# Trial by Trial: A Minibinder Against a Bacteroidota Toxin

Our target was a toxin from Bacteroidota, possibly a single domain of it, and our binder was a minibinder of 82 residues.

Target sequence: MVSYKFTKEAILDLSEIWNYTIETWSEKQADKYYGLIINECNLLAKSPELGRSYFEVYPGLFGQKIAKHIIFYRRLDHSTIEIARILHEIRDLNNELNPTKQ

Starting binder, our first working design: MSKEEFLEAVLEAADNGELSEEVIEKLEDPESPEGKRLLEALKEVFEKMGVYLSFKDPISAWKFLKKILKNPKFFLKFIKKQ

A model of the two together, with the target as the first chain:
Amino acid sequence: MVSYKFTKEAILDLSEIWNYTIETWSEKQADKYYGLIINECNLLAKSPELGRSYFEVYPGLFGQKIAKHIIFYRRLDHSTIEIARILHEIRDLNNELNPTKQ
Amino acid sequence: MSKEEFLEAVLEAADNGELSEEVIEKLEDPESPEGKRLLEALKEVFEKMGVYLSFKDPISAWKFLKKILKNPKFFLKFIKKQ
């Protein structure tokens, strides 16, 4: 049995993605993109090896690109991953994951 | 009213623009009675969804409450989806 759970930070990331997509496109596109992200989270829970290593950022961190975002996750135990952040690949990555961020 | 009903009522009021700036500031304040009530409701509802909320200090809680109230439509969908 495999599962995933969100951190509170990842939930906030999702809310920002959803709102941005509504403001730029539509609620229907926002719901579709939300579903795309959720489906990828389910896939990563089943096959956590699909993501690439981001160990240079944090020990044990993996990332999986989906559309314009990267789903960052860690293994919590043998059957569970934790979705730590969902960040835009260009806009967010350096500022949100840098431990020395100003 | 239940914690879930309170949370939904607050989010609906925020979505409809029915909360004054003064009320929003109190709801965002995790040390106020209003903010404590909102945090307790969020913790209960999110725990049922498998998301455990903890905050190291009041500033972290304030930032979380602020983001909740700035995104009421998303959080209404998120909590009702489960």

Every structure and every effect on binding described here was computed from models, and none has been tested by experiment.

## Trial 1: K77R and F78V

Relative to the working design, this pair of mutations seemed to disfavor complex formation with the target. Both sit on the binder's helix 5. K77 had packed on the target's W18 and paired with the acids E27 and D31, and R77 kept all of that. F78 had packed on the target's I11, while V78 made no steady contact. Valine's smaller side chain may be part of the reason. Neither mutation was carried forward.

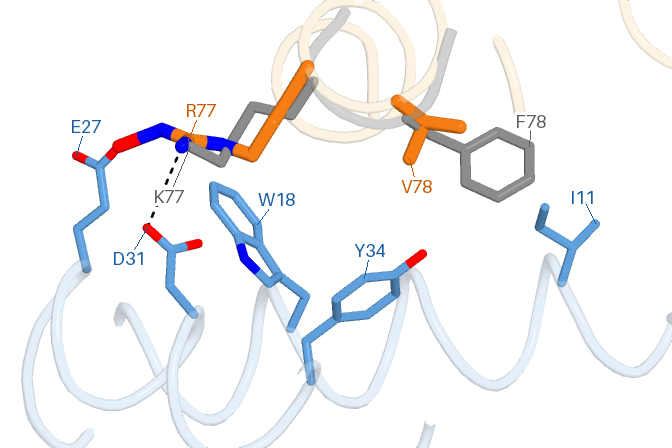
Close-up of K77R and F78V, with the old side chains gray, the new ones orange, and target residues including I11, W18, E27 and D31 blue. Dashes in these pictures mark polar contacts in a single prediction; only those that persist from model to model count as bonds in the text.

## Trial 2: N71D and F74E

According to the prediction, the double variant bound the target far worse than the working design. In the loop before helix 5, N71 had packed on the target's S15 and hydrogen-bonded to N19. On helix 5, F74 had packed on L14, S15, W18 and Y34. The model could not place the variant reliably, so its new contacts are unknown. A charged glutamate probably suits that largely nonpolar, aromatic patch poorly. The working design stood.

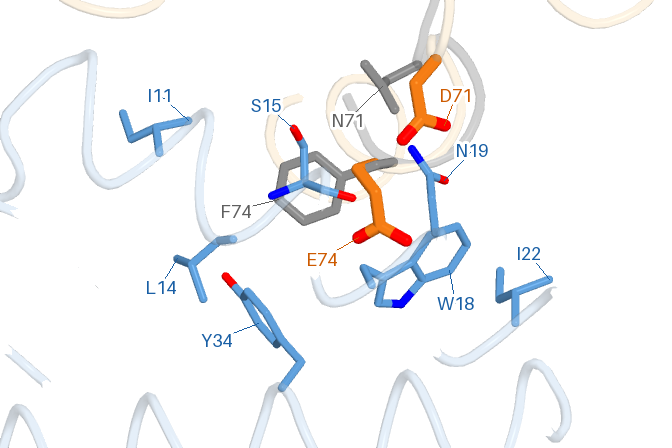
Close-up of N71D and F74E laid onto the earlier design's pose, with target residues including L14, S15, W18 and N19.

## Trial 3: F74N and F75L

These neighboring helix 5 mutations were predicted to compromise affinity for the target severely. F74 had covered the target's L14, S15, W18 and Y34, while F75 had packed on I11, L12 and S15. Again the model offered no trustworthy placement. Both changes gave up an aromatic ring, and asparagine is polar as well, which may have weakened the nonpolar contact. We kept both phenylalanines.

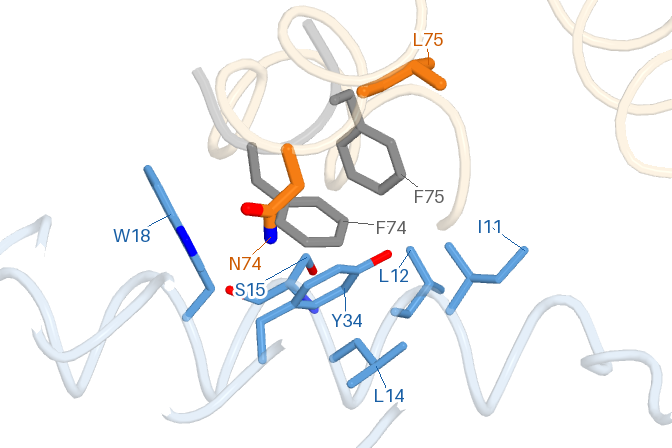
Close-up of F74N and F75L laid onto the earlier design's pose, with target residues including I11, L14, W18 and Y34.

## Trial 4: K73N and K77I

The double variant, modelled in complex with the target, was seemingly a much weaker binder. On helix 5, K73 had only grazed the target's E27, but K77 had packed on W18 and formed salt bridges with E27 and D31. No dependable pose emerged for the variant. The likeliest problem is charge: two positive side chains were removed opposite acidic residues. Both lysines stayed in the working design.

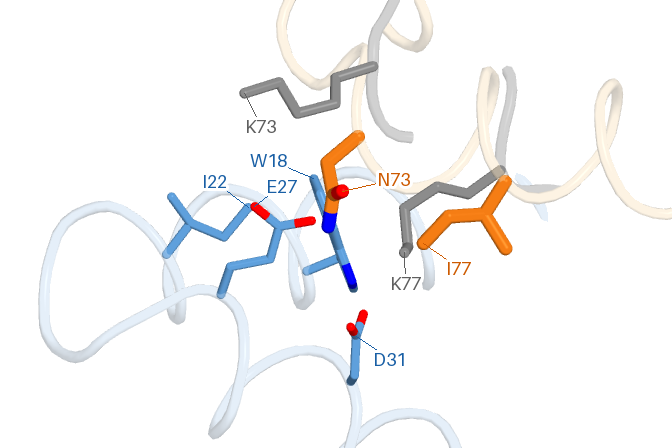
Close-up of K73N and K77I laid onto the earlier design's pose, with target residues W18, I22, E27 and D31.

## Trial 5: K73L and F74L

Relative to the working design, this helix 5 pair seemed to disfavor complex formation strongly. K73 had sat at the edge of contact with the target's E27, and F74 had packed on L14, S15, W18 and Y34. The variant's pose was too uncertain to read. Leucine is nonpolar, but it has neither lysine's charge nor phenylalanine's ring, and either loss could have mattered. Nothing was carried forward.

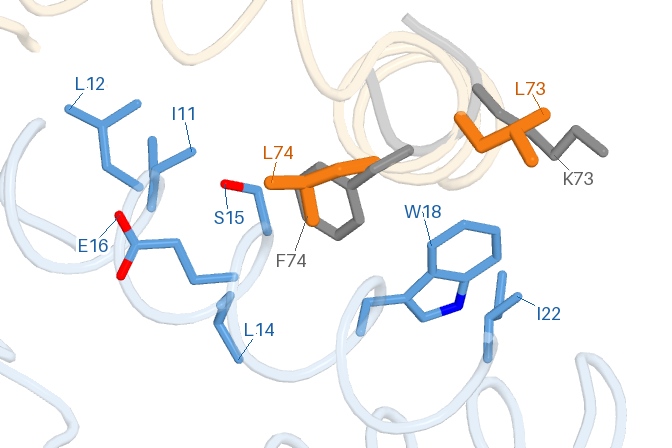
Close-up of K73L and F74L laid onto the earlier design's pose, with target residues including L14, S15, E16 and W18.

## Trial 6: S60E

According to the prediction, the S60E variant bound the target better than the working design. S60, on the binder's helix 4, had made no steady contact with the target. E60 formed a salt bridge with the target's K8, although it also came close to E9, which carries the same negative charge. The attraction to K8 presumably outweighed that repulsion. S60E joined the working design.

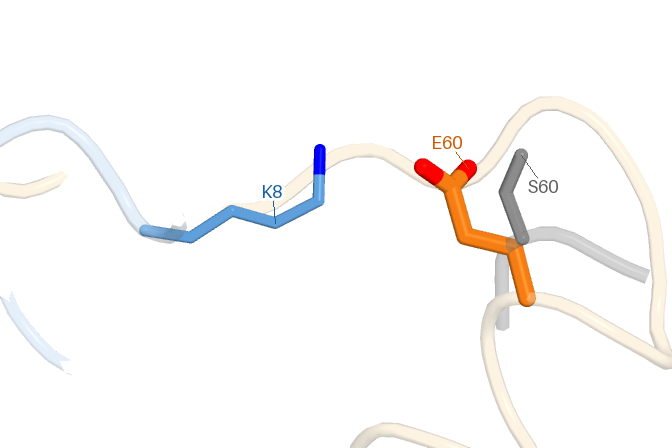
Close-up of S60E, with target residue K8.

## Trial 7: V51I and F74I

This pair was predicted to compromise affinity for the target badly. V51, in the loop before helix 4, had packed on the target's F6 and I11, while F74 held its place against L14, S15, W18 and Y34. The variant could not be positioned with confidence. Isoleucine is nonpolar but not aromatic, so losing the ring at 74 is a plausible reason, though this trial could not separate the two mutations. V51 and F74 remained.

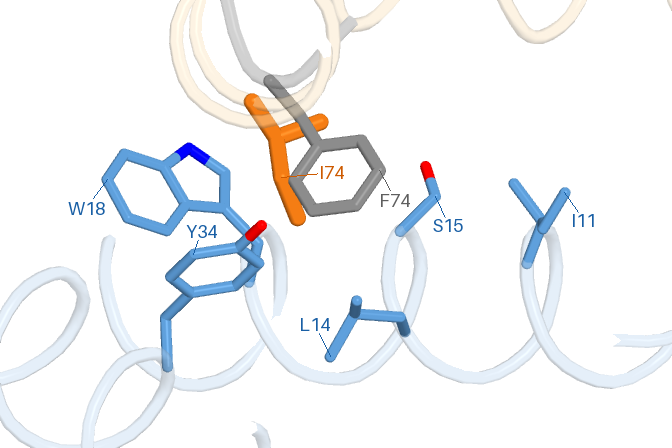
Close-up of F74I from this double variant, with target residues including L14, S15, W18 and Y34.

## Trial 8: S54K and E60S

The double variant, modelled in complex with the target, was seemingly a weaker binder. S54 lies in the loop before helix 4, and its backbone hydrogen bond to the target's K8 survived in K54. E60S undid the change from trial 6 and lost the salt bridge with K8, which probably explains at least part of the decline. An added lysine near K8 may not have helped either. S54 and E60 were kept.

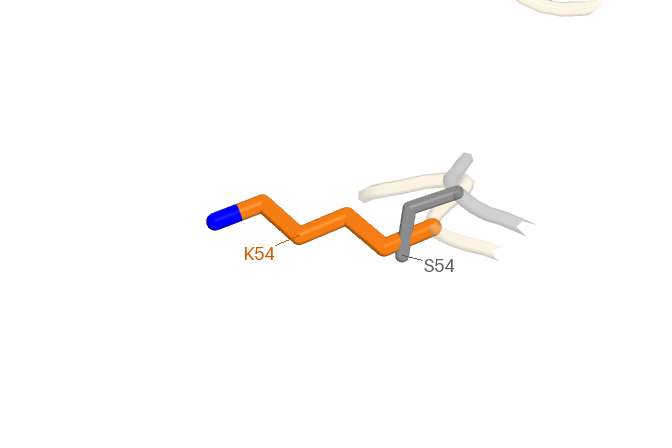
Close-up of S54K, with no target residue close enough to be drawn.

## Trial 9: F75L

Relative to the working design, F75L seemed to disfavor complex formation with the target. This time the mutation stood alone. F75, on helix 5, had packed on the target's I11 and S15, and L75 made no steady contact with either. Leucine's smaller, non-aromatic side chain may simply have covered less of that surface. F75 stayed.

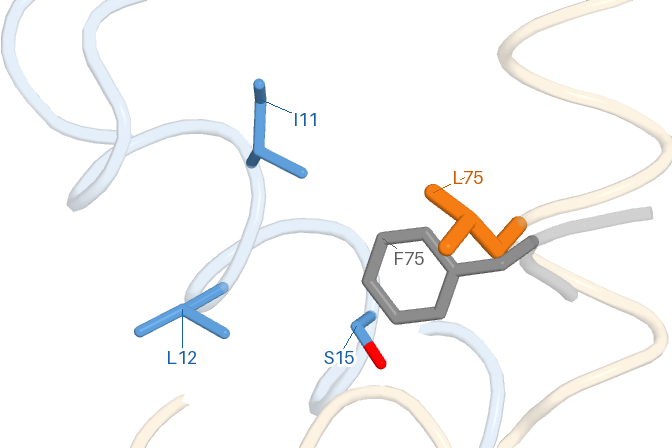
Close-up of F75L, with target residues I11, L12 and S15.

## Trial 10: F74I

According to the prediction, the F74I variant bound the target far worse than the working design. Here position 74 was tested by itself, without the V51I of trial 7. F74 had packed on the target's L14, S15, W18 and Y34, and the isoleucine variant again had no reliable pose. The result fits a need for an aromatic ring beside W18 and Y34. F74 was retained.

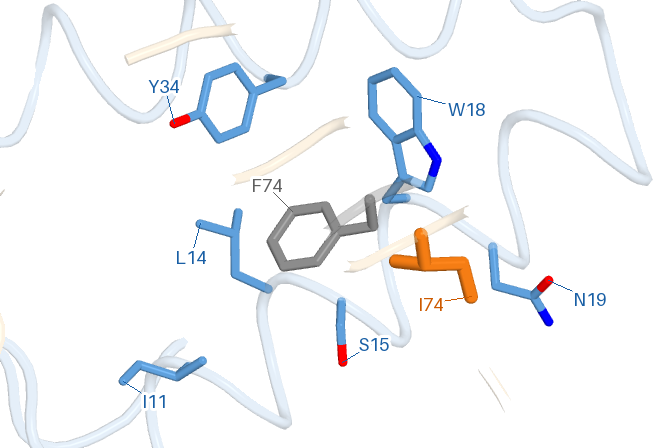
Close-up of F74I, with target residues including L14, S15, W18 and Y34.

## Trial 11: V51T and F55H

This loop pair was predicted to compromise affinity for the target. T51 still packed on the target's I11 and exchanged V51's packing on F6 for a hydrogen bond to F6's backbone. H55 lost the packing that F55 had made on K8, and S54's backbone hydrogen bond to K8 disappeared too. The weaker hold on K8 may be the reason. Neither mutation was adopted.

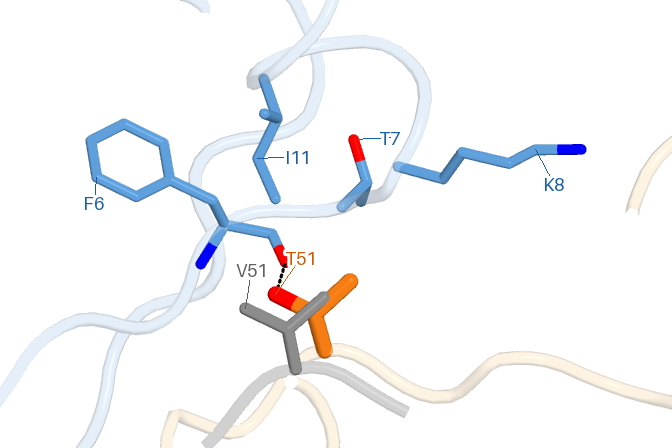
Close-up of V51T, with target residues F6, T7, K8 and I11.

## Trial 12: K73F

The K73F variant, modelled in complex with the target, was seemingly a much weaker binder. In the working design, K73 on helix 5 now packed on the target's W18 and formed a salt bridge with E27. No confident placement was found for F73. Phenylalanine might have suited W18, but it has no charge to offer E27, a likely part of the penalty. K73 stayed.

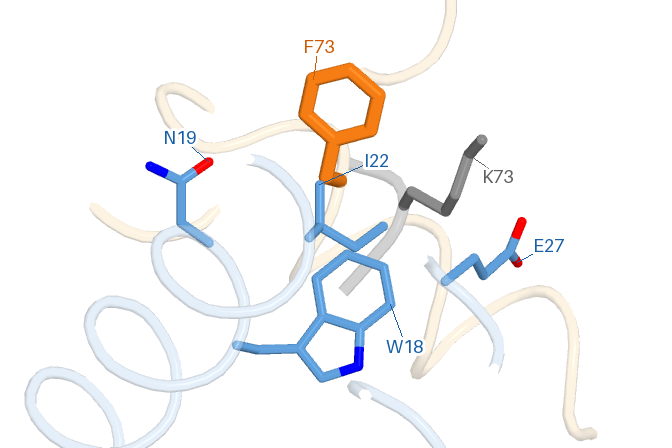
Close-up of K73F, with target residues W18, N19, I22 and E27.

## Trial 13: F74L and K77R

Relative to the working design, this pair seemed to disfavor complex formation with the target. Yet L74 still packed on the target's L14, S15, W18 and Y34. R77 lost K77's packing on W18 but kept the salt bridge with D31, and it added a hydrogen bond to D31's backbone and packing on Y34. Elsewhere, F55 came away from K8. The contacts don't fully explain the result; the missing ring at 74 is one possibility. Both mutations were dropped.

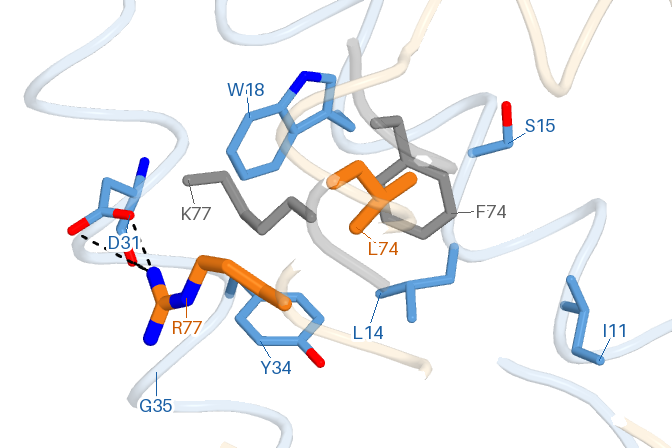
Close-up of F74L and K77R, with target residues including L14, W18, D31 and Y34.

## Trial 14: F75T

According to the prediction, the F75T variant bound the target worse than the working design. F75 had packed on the target's I11 and S15, and T75 kept no steady contact. Threonine is smaller and more polar than phenylalanine, so it was probably a poor match for I11. F75 remained in place.

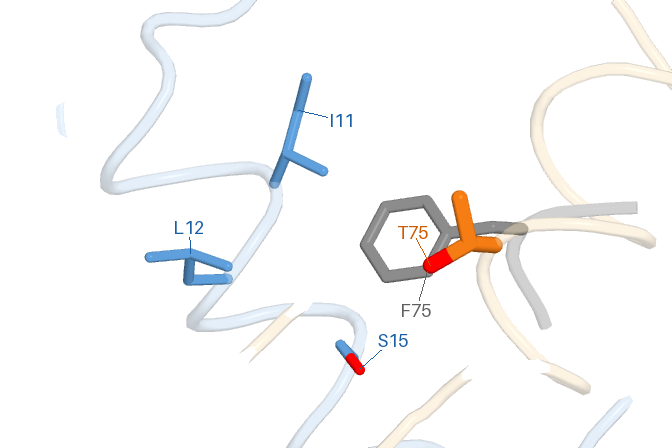
Close-up of F75T, with target residues I11, L12 and S15.

## Trial 15: Y52I and F64Y

This pair was predicted to boost affinity for the target. Position 52, in the loop before helix 4, made no steady contact before or after. On helix 4, F64 had packed on the target's L12. Y64 kept that, also packed on K8, and hydrogen-bonded to K8's backbone. Tyrosine's ring with a polar hydroxyl may account for the gain, though Y52I was not tested separately. Both mutations entered the working design.

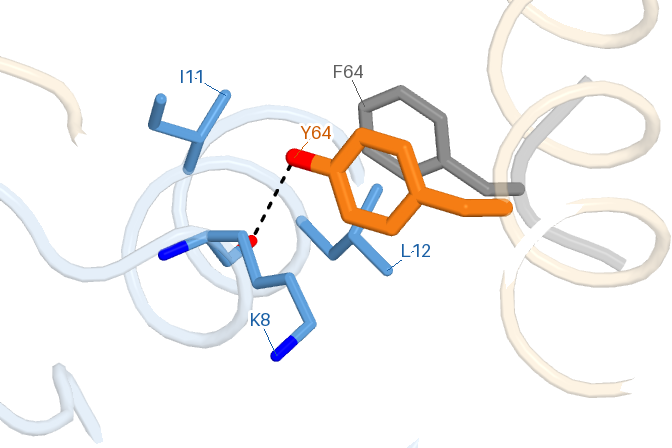
Close-up of F64Y, with target residues K8, I11 and L12.

## Trial 16: Y64A and K67R

The double variant, modelled in complex with the target, was seemingly a much weaker binder. A64 lost the contacts with K8 and only brushed L12. On the same helix, R67 still packed on L12 and even gained a salt bridge with the target's E16, while N71 packed on N19. Those gains did not rescue the design, perhaps because alanine is too small to replace tyrosine. Y64 and K67 were kept.

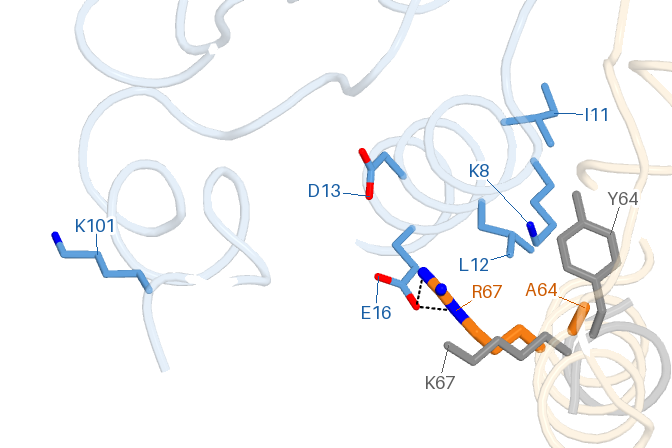
Close-up of Y64A and K67R, with target residues including K8, L12 and E16.

## Trial 17: S54D

Relative to the working design, S54D seemed to leave complex formation with the target about unaffected. D54 kept the backbone hydrogen bond to the target's K8, a bond that does not depend directly on the side chain. Elsewhere, F46 on helix 3 lost its packing on I11, with no clear cost. S54 was left as it was.

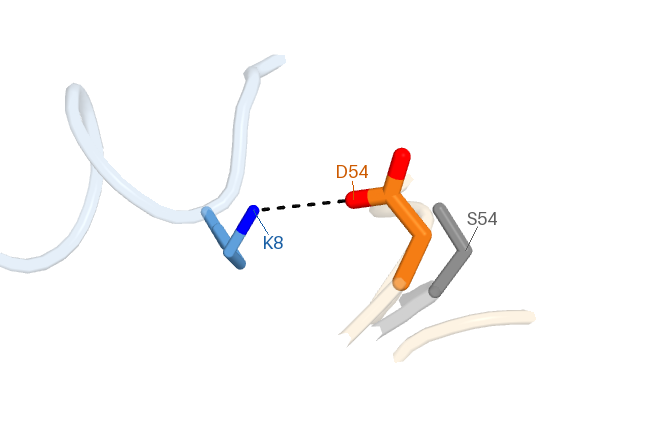
Close-up of S54D, with target residue K8.

## Trial 18: F74I

According to the prediction, the F74I variant bound the target far worse than the working design, which now carried I52, E60 and Y64. This time there was a pose to read. I74 still packed on the target's S15 and W18 but lost L14 and Y34. A smaller side chain without a ring probably covered too little of the patch. F74 stayed once more.

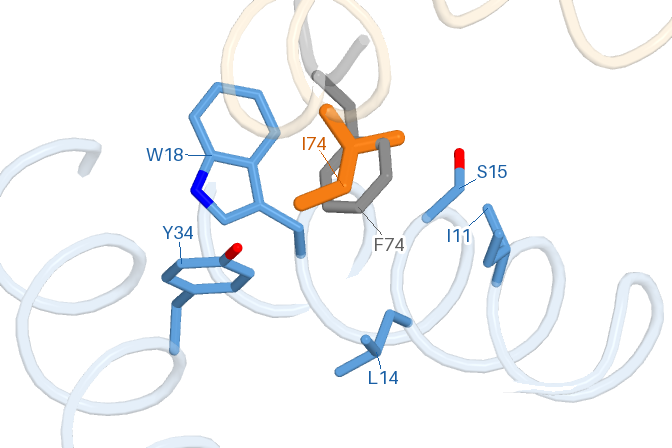
Close-up of F74I, with target residues including L14, S15, W18 and Y34.

## Trial 19: L53A and K73R

This pair was predicted to boost affinity for the target. A53, in the loop before helix 4, still packed on K8 as L53 had. R73 kept K73's packing on W18 and added a salt bridge with E27. Nearby, I52 now packed on K5 and T7 and formed a backbone-to-backbone hydrogen bond with F6. Arginine's positive charge suits E27, but the two mutations were not separated. Both were carried forward.

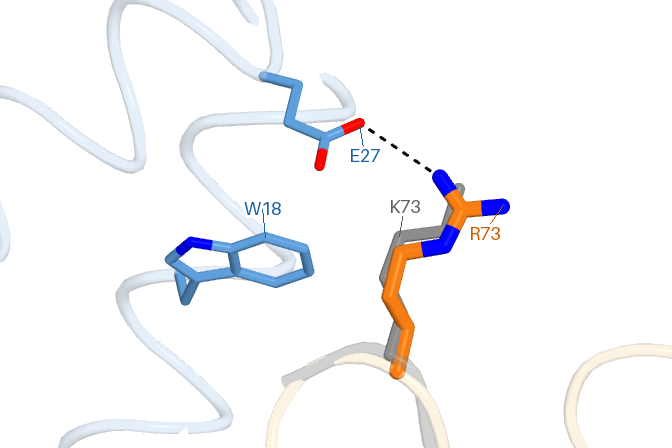
Close-up of K73R, with target residues W18 and E27.

## The final design

The design from trial 19 was the best of all, and it was predicted to bind far better than the start. It carries Y52I, L53A, S60E, F64Y and K73R.

Final binder: MSKEEFLEAVLEAADNGELSEEVIEKLEDPESPEGKRLLEALKEVFEKMGVIASFKDPIEAWKYLKKILKNPRFFLKFIKKQ

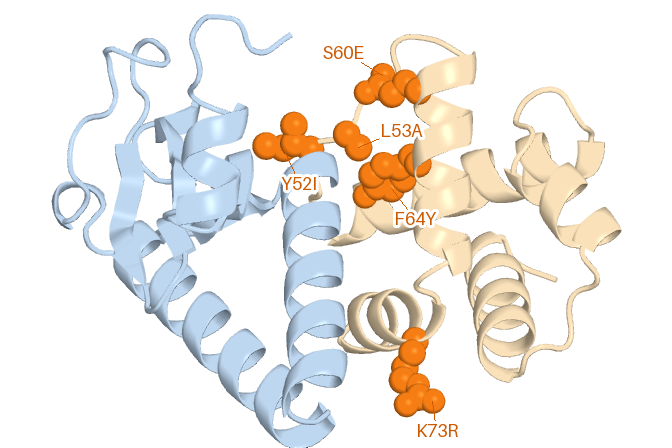
The whole final complex, with the target pale blue, the binder pale orange, and the side chains that differ from the start as orange spheres.

## What this target wants from a binder

The predictions favor large aromatic side chains on helix 5. Position 74 wants phenylalanine against the target's L14, S15, W18 and Y34: isoleucine alone was far worse, and leucine, asparagine and glutamate appeared only in losing pairs. Position 75 also wants phenylalanine, near I11 and S15, since leucine and threonine each lost alone. F78 packs on I11 too, but its valine variant was tested only alongside K77R.

Positions 73 and 77 favor positive charge facing E27 and D31. Phenylalanine at 73 was far worse alone, while arginine there came in a winning pair. At 77, arginine kept a salt bridge but appeared only in losing pairs, so lysine remains the safer choice.

Around K8, a glutamate at 60 is the best-supported gain. Tyrosine at 64 looks favorable and alanine unfavorable, though both were tested in pairs. Position 54 tolerated aspartate, and its contact comes from the backbone. I52 and A53 belong to winning combinations, but their separate contributions are unknown.

Above all, the predictions advise against trading the helix 5 aromatics for smaller or polar side chains, or removing positive charge opposite the target's acids.